# A nanobody against exodeoxyribonuclease III

The nanobody covers a helix and its neighbouring loops on bacterial exodeoxyribonuclease III, a DNA repair enzyme. This surface mixes small nonpolar side chains and aromatic rings with glutamates and arginines.

Target sequence: MSWTLATFNVNGIRARLPLLLDWLAARGPQVVCLQETKAPDADFPRQALQEAGYVVHCWGQKAFNGVAVLTKSQPQEVRVGFDGGRPEDQARLLSVLVDGVWVVNCYVPQGREVGDPAFAYKLEFLAQLRGWLAANFQPRQRLVLTGDMNVAPEDLDVFDPKRMAGKVGCHPEERRALAALGLRDCFRLHHPGVKQFTFWDYRLPKSFERNLGWRLDLVLASRPLAKLCASCEVDIGPRGLAKPSDHTPVLAGFDLGQA

Starting nanobody: QVQLVETGGGLVQPGGSLRLSCTASGFDFSNRLMNWVRQAPGKGLEWLSSIVAGGGFKTYADSVKGRFTISRDNAKNTLYLQMNSLQPDDTAVYFCARLFFYGHWGFFHYWGQGTQVTVSS

All structures and changes in binding described here come from prediction, not measurement. Residues are numbered sequentially along each chain, not by an antibody scheme. Every substitution is in the binder, whose three variable loops are CDR1, CDR2 and CDR3.

## CDR2 and the target helix

The first design combines S50->F and F57->L in CDR2, and the modelled interface deteriorates. Binder F50 rests on target A120, which serine only brushed. However, the smaller L57 gives up target A120 and L123, keeping F119 and E173 and adding V114. The pose shifts, and neither substitution can be blamed alone.

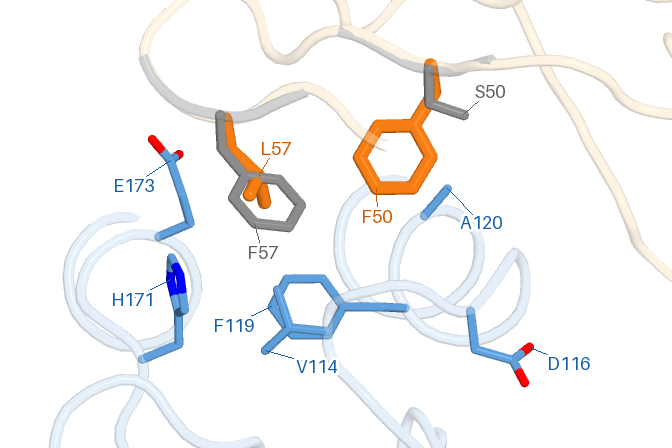
S50->F and F57->L, with the old binder laid onto the new pose, old side chains gray, new ones orange, and target residues including F119, A120 and E173 blue. Only one of the repeated predictions is pictured each time, with dashes for its possible hydrogen bonds; the text follows the consensus of the predictions, so the two can differ.

With S50->L and V52->K, again made in the starting nanobody, the modelled interface deteriorates sharply. No reliable binding pose emerges. Binder V52 normally lies against target A120, so a long, charged lysine may fit poorly there, although the added bulk at position 50 could also matter.

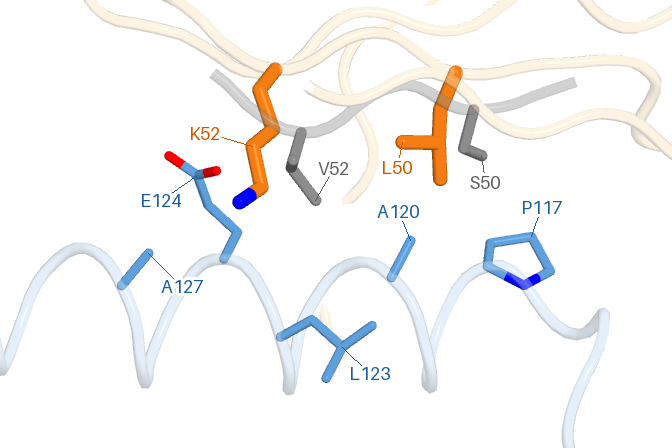
S50->L and V52->K, with target P117, A120, L123 and E124.

## CDR3 and CDR1 along the helix

F108->Y in CDR3 makes the modelled interface deteriorate greatly. The original phenylalanine sits against target P117, whereas the tyrosine design cannot be placed with confidence. The only addition is a hydroxyl, which may lack room or a hydrogen-bond partner.

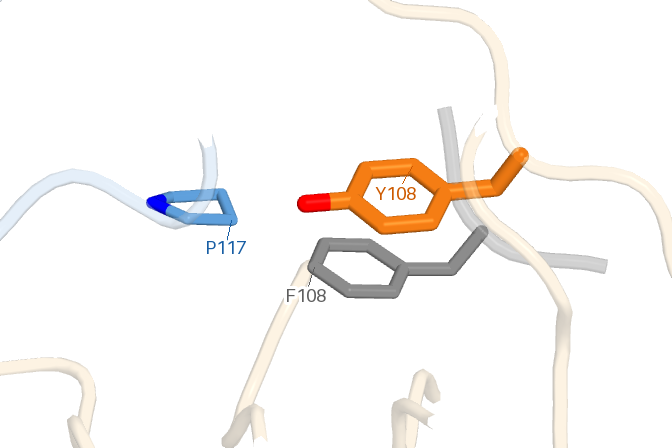
F108->Y, with target P117.

L33->M in CDR1 improves the modelled interface and is carried forward. Like leucine, methionine touches target A120, Y121 and E124, but a backbone hydrogen bond to E124 now forms here while the one from binder A53 disappears. Binder V52 also reaches target L123, and binder G103 gains a backbone hydrogen bond to target Q90. The flexible, unbranched side chain may let the loops settle differently.

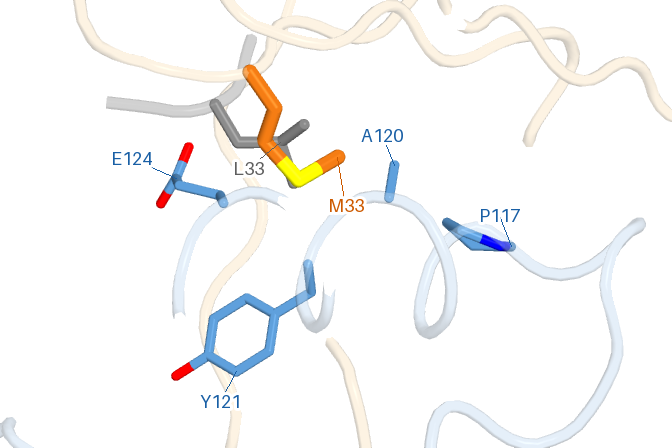
L33->M, with target A120, Y121 and E124.

## CDR1 and the tip of CDR3

Combining N31->G and M33->A in CDR1 with H104->D and W105->G in CDR3 makes the modelled interface deteriorate markedly against the best design so far. Binder A33 no longer reaches target Y121, and binder G103 loses its bond to target Q90. Binder D104 keeps histidine's contacts with target F64 and R112. Reduced packing and two flexible glycines are both plausible costs.

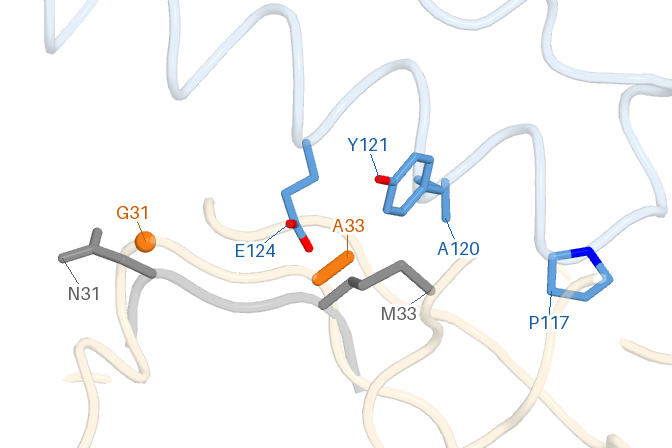
M33->A and N31->G, with target A120, Y121 and E124.

After M33->L, G54->A and H104->D, the modelled interface is essentially unchanged, so the L33->M design remains the best so far. The backbone bond to target E124 moves from binder position 33 back to A53. Binder A54, in CDR2, makes no lasting contact, and D104 again preserves histidine's contacts. The other substitutions may offset the return to leucine.

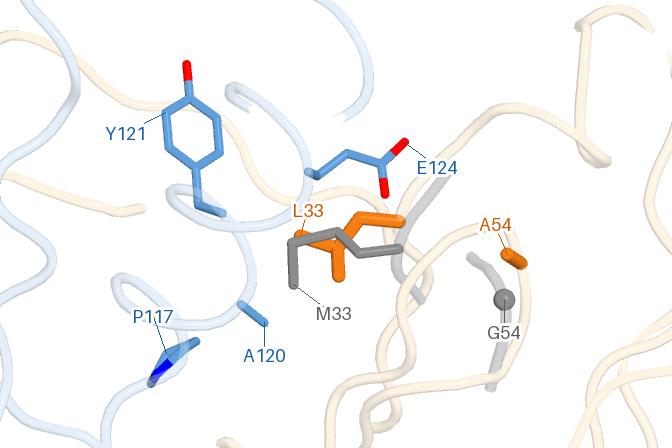
M33->L and G54->A, with target A120, Y121 and E124.

The next design carries N31->G, M33->E, H104->D and W105->P, and its modelled interface deteriorates severely. It has no dependable pose. Binder M33 lies against target E124, so a glutamate there would probably bring two negative charges together. Proline could also distort CDR3.

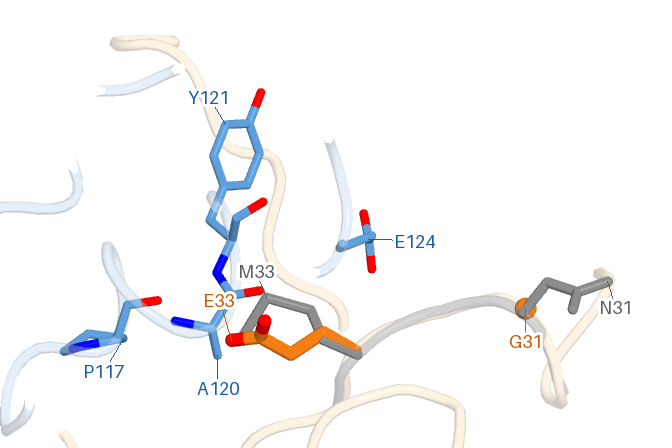
M33->E and N31->G laid onto the earlier design's pose, with target A120, Y121 and E124.

With G103->T alone in CDR3, the modelled interface deteriorates steeply. Threonine loses glycine's backbone bond to target Q90 and finds no stable replacement. Binder L99 and F101 also lose their packing on target P117 and A118, respectively. Glycine allows backbone shapes that branched threonine disfavors, and this loop may need one.

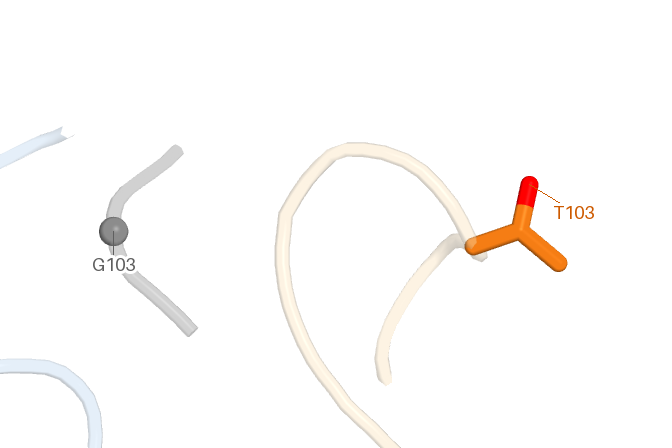
G103->T, with the old binder laid onto the new pose and no target residue near enough to draw.

Together, N31->R, Y102->R, H104->D and G106->P improve the modelled interface, and all four join M33 in the best design so far. Their own contacts explain little: binder R31 and P106 only graze the target, R102 makes no steady contact, and D104 lacks histidine's backbone bond to target R112. The visible gain is a salt bridge between unchanged binder R32 and target E124. Proline may also stiffen CDR3, but no single substitution can be credited.

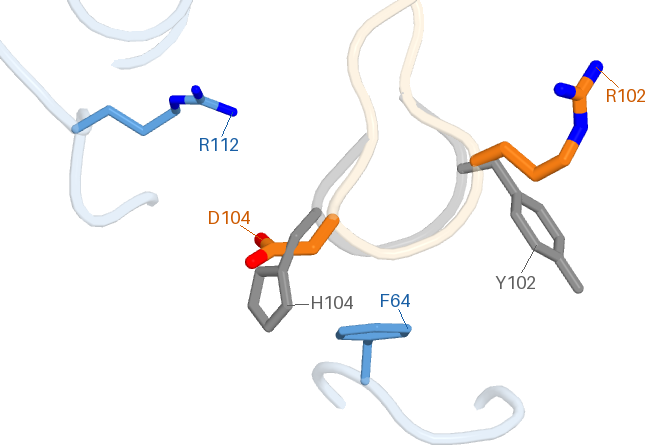
H104->D and Y102->R, with target F64 and R112.

When R32->Y, K58->R and W105->E are added, one in each loop, the modelled interface deteriorates. Tyrosine turns a close approach of like charges into a hydrogen bond with target R86. Binder E105 and R31 gain salt bridges to target R112 and D83, respectively, while binder position 58 stays uninvolved. However, target E124 loses its salt bridge to binder R32, and its backbone bond passes from binder M33 to A53. Those changes may outweigh the new charge pairs, which often contribute little when exposed to water.

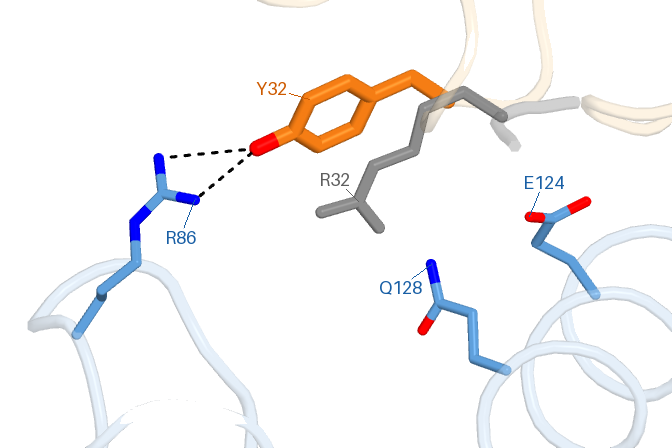
R32->Y, with target R86, E124 and Q128.

## The loops around target E124

M33->P on its own makes the modelled interface deteriorate sharply. Proline only skims target E124, giving up methionine's packing and backbone bond. Binder R32 loses its salt bridge, and binder V52 leaves target A120. Proline is short, rigid and lacks a backbone NH, which appears costly in this sequence background.

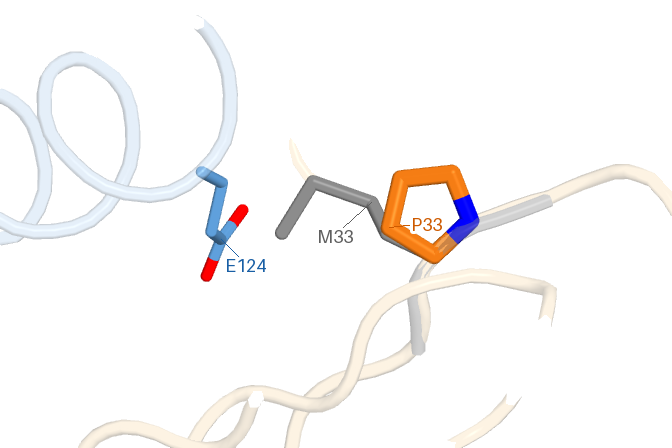
M33->P, with the old binder laid onto the new pose and target E124 shown.

Under M33->E, G55->N, P106->V and H109->F, the modelled interface deteriorates greatly, leaving no trustworthy pose. In the best design so far, binder G55 and H109 make no steady contact, and P106 only brushes target R112. Repulsion between binder E33 and target E124 is again a suspect, although this glutamate is not tested alone.

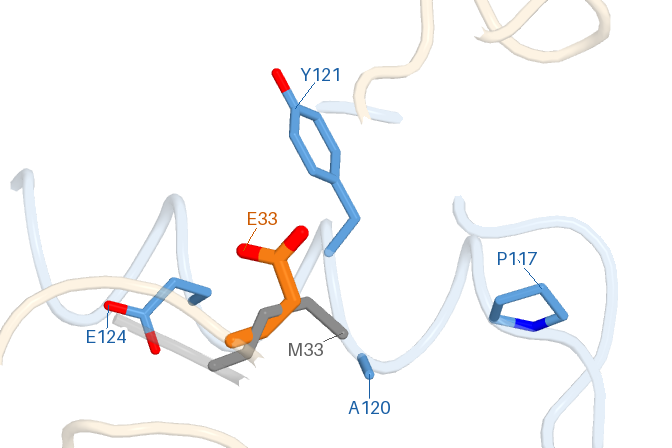
M33->E, with target A120, Y121 and E124.

M33->P with F100->G and H109->L in CDR3 improves the modelled interface, and all three are carried forward. Of methionine's packing partners, proline keeps only target E124. Binder A53 and F101 gain backbone bonds to target E124 and Q90, respectively, and framework W47 reaches target D116. Binder R32 loses its salt bridge, and L99 and F108 lose some packing.

Since proline alone fares badly, the difference lies in one or both CDR3 substitutions. Neither position steadily touches the target, so they presumably act through loop shape.

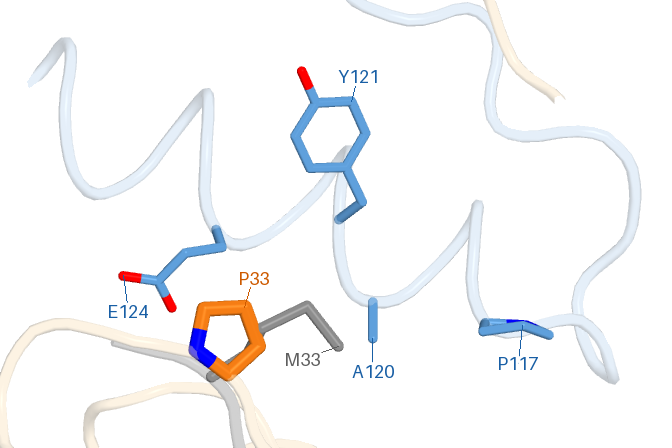
M33->P, with target P117, A120, Y121 and E124.

With G54->A and G55->T in CDR2, the modelled interface improves, and both are kept. Binder A54 makes a backbone bond to target E124, which glycine merely grazed, and T55 comes into light contact with target E173. Binder V52 adds packing against target L123 and E124, and binder F57 against target H171. Replacing two glycines may steady the loop. G54->A also appears in the earlier design with no net change, so any benefit may depend on its neighbours.

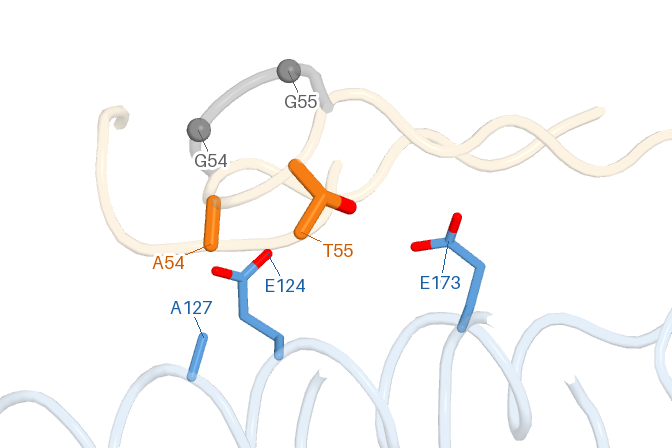
G54->A and G55->T, with target E124, A127 and E173.

## The whole interface

This last design is the best overall, with a confidently modelled interface that improves greatly on the start. It carries N31->R, L33->P, G54->A, G55->T, F100->G, Y102->R, H104->D, G106->P and H109->L.

Final nanobody: QVQLVETGGGLVQPGGSLRLSCTASGFDFSRRPMNWVRQAPGKGLEWLSSIVAATGFKTYADSVKGRFTISRDNAKNTLYLQMNSLQPDDTAVYFCARLGFRGDWPFFLYWGQGTQVTVSS

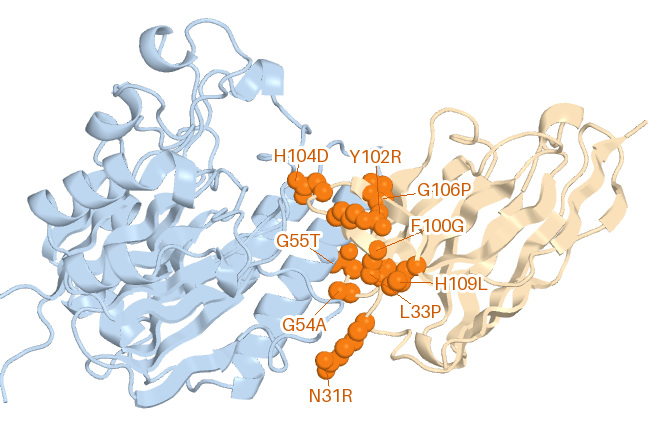
The final complex, with the target pale blue, the binder pale orange and side chains that differ from the start as orange spheres.

The predictions favor nonpolar and aromatic side chains over the target helix. Binder W47, L99, F101 and P106 gather around target P117, F101 also meets target Y121, and binder V52 and F57 cover target F119, A120 and L123.

They also favor well-placed backbone, with hydrogen bonds from binder A53 and A54 to target E124, and from binder F101 and G103 to target Q90. In the final model, acidic binder D104 pairs with target R92. Binder position 33 suits leucine or methionine, and suits proline only with the accompanying CDR3 changes.

The clearest things to avoid in the binder are tyrosine at 108 and threonine in place of G103, each tested alone. Glutamate at 33, lysine at 52, leucine at 57 and bulk at 50 are also suspect, though seen only in combinations. Overall, the predictions favor preserving close packing and loop shape over simply adding salt bridges.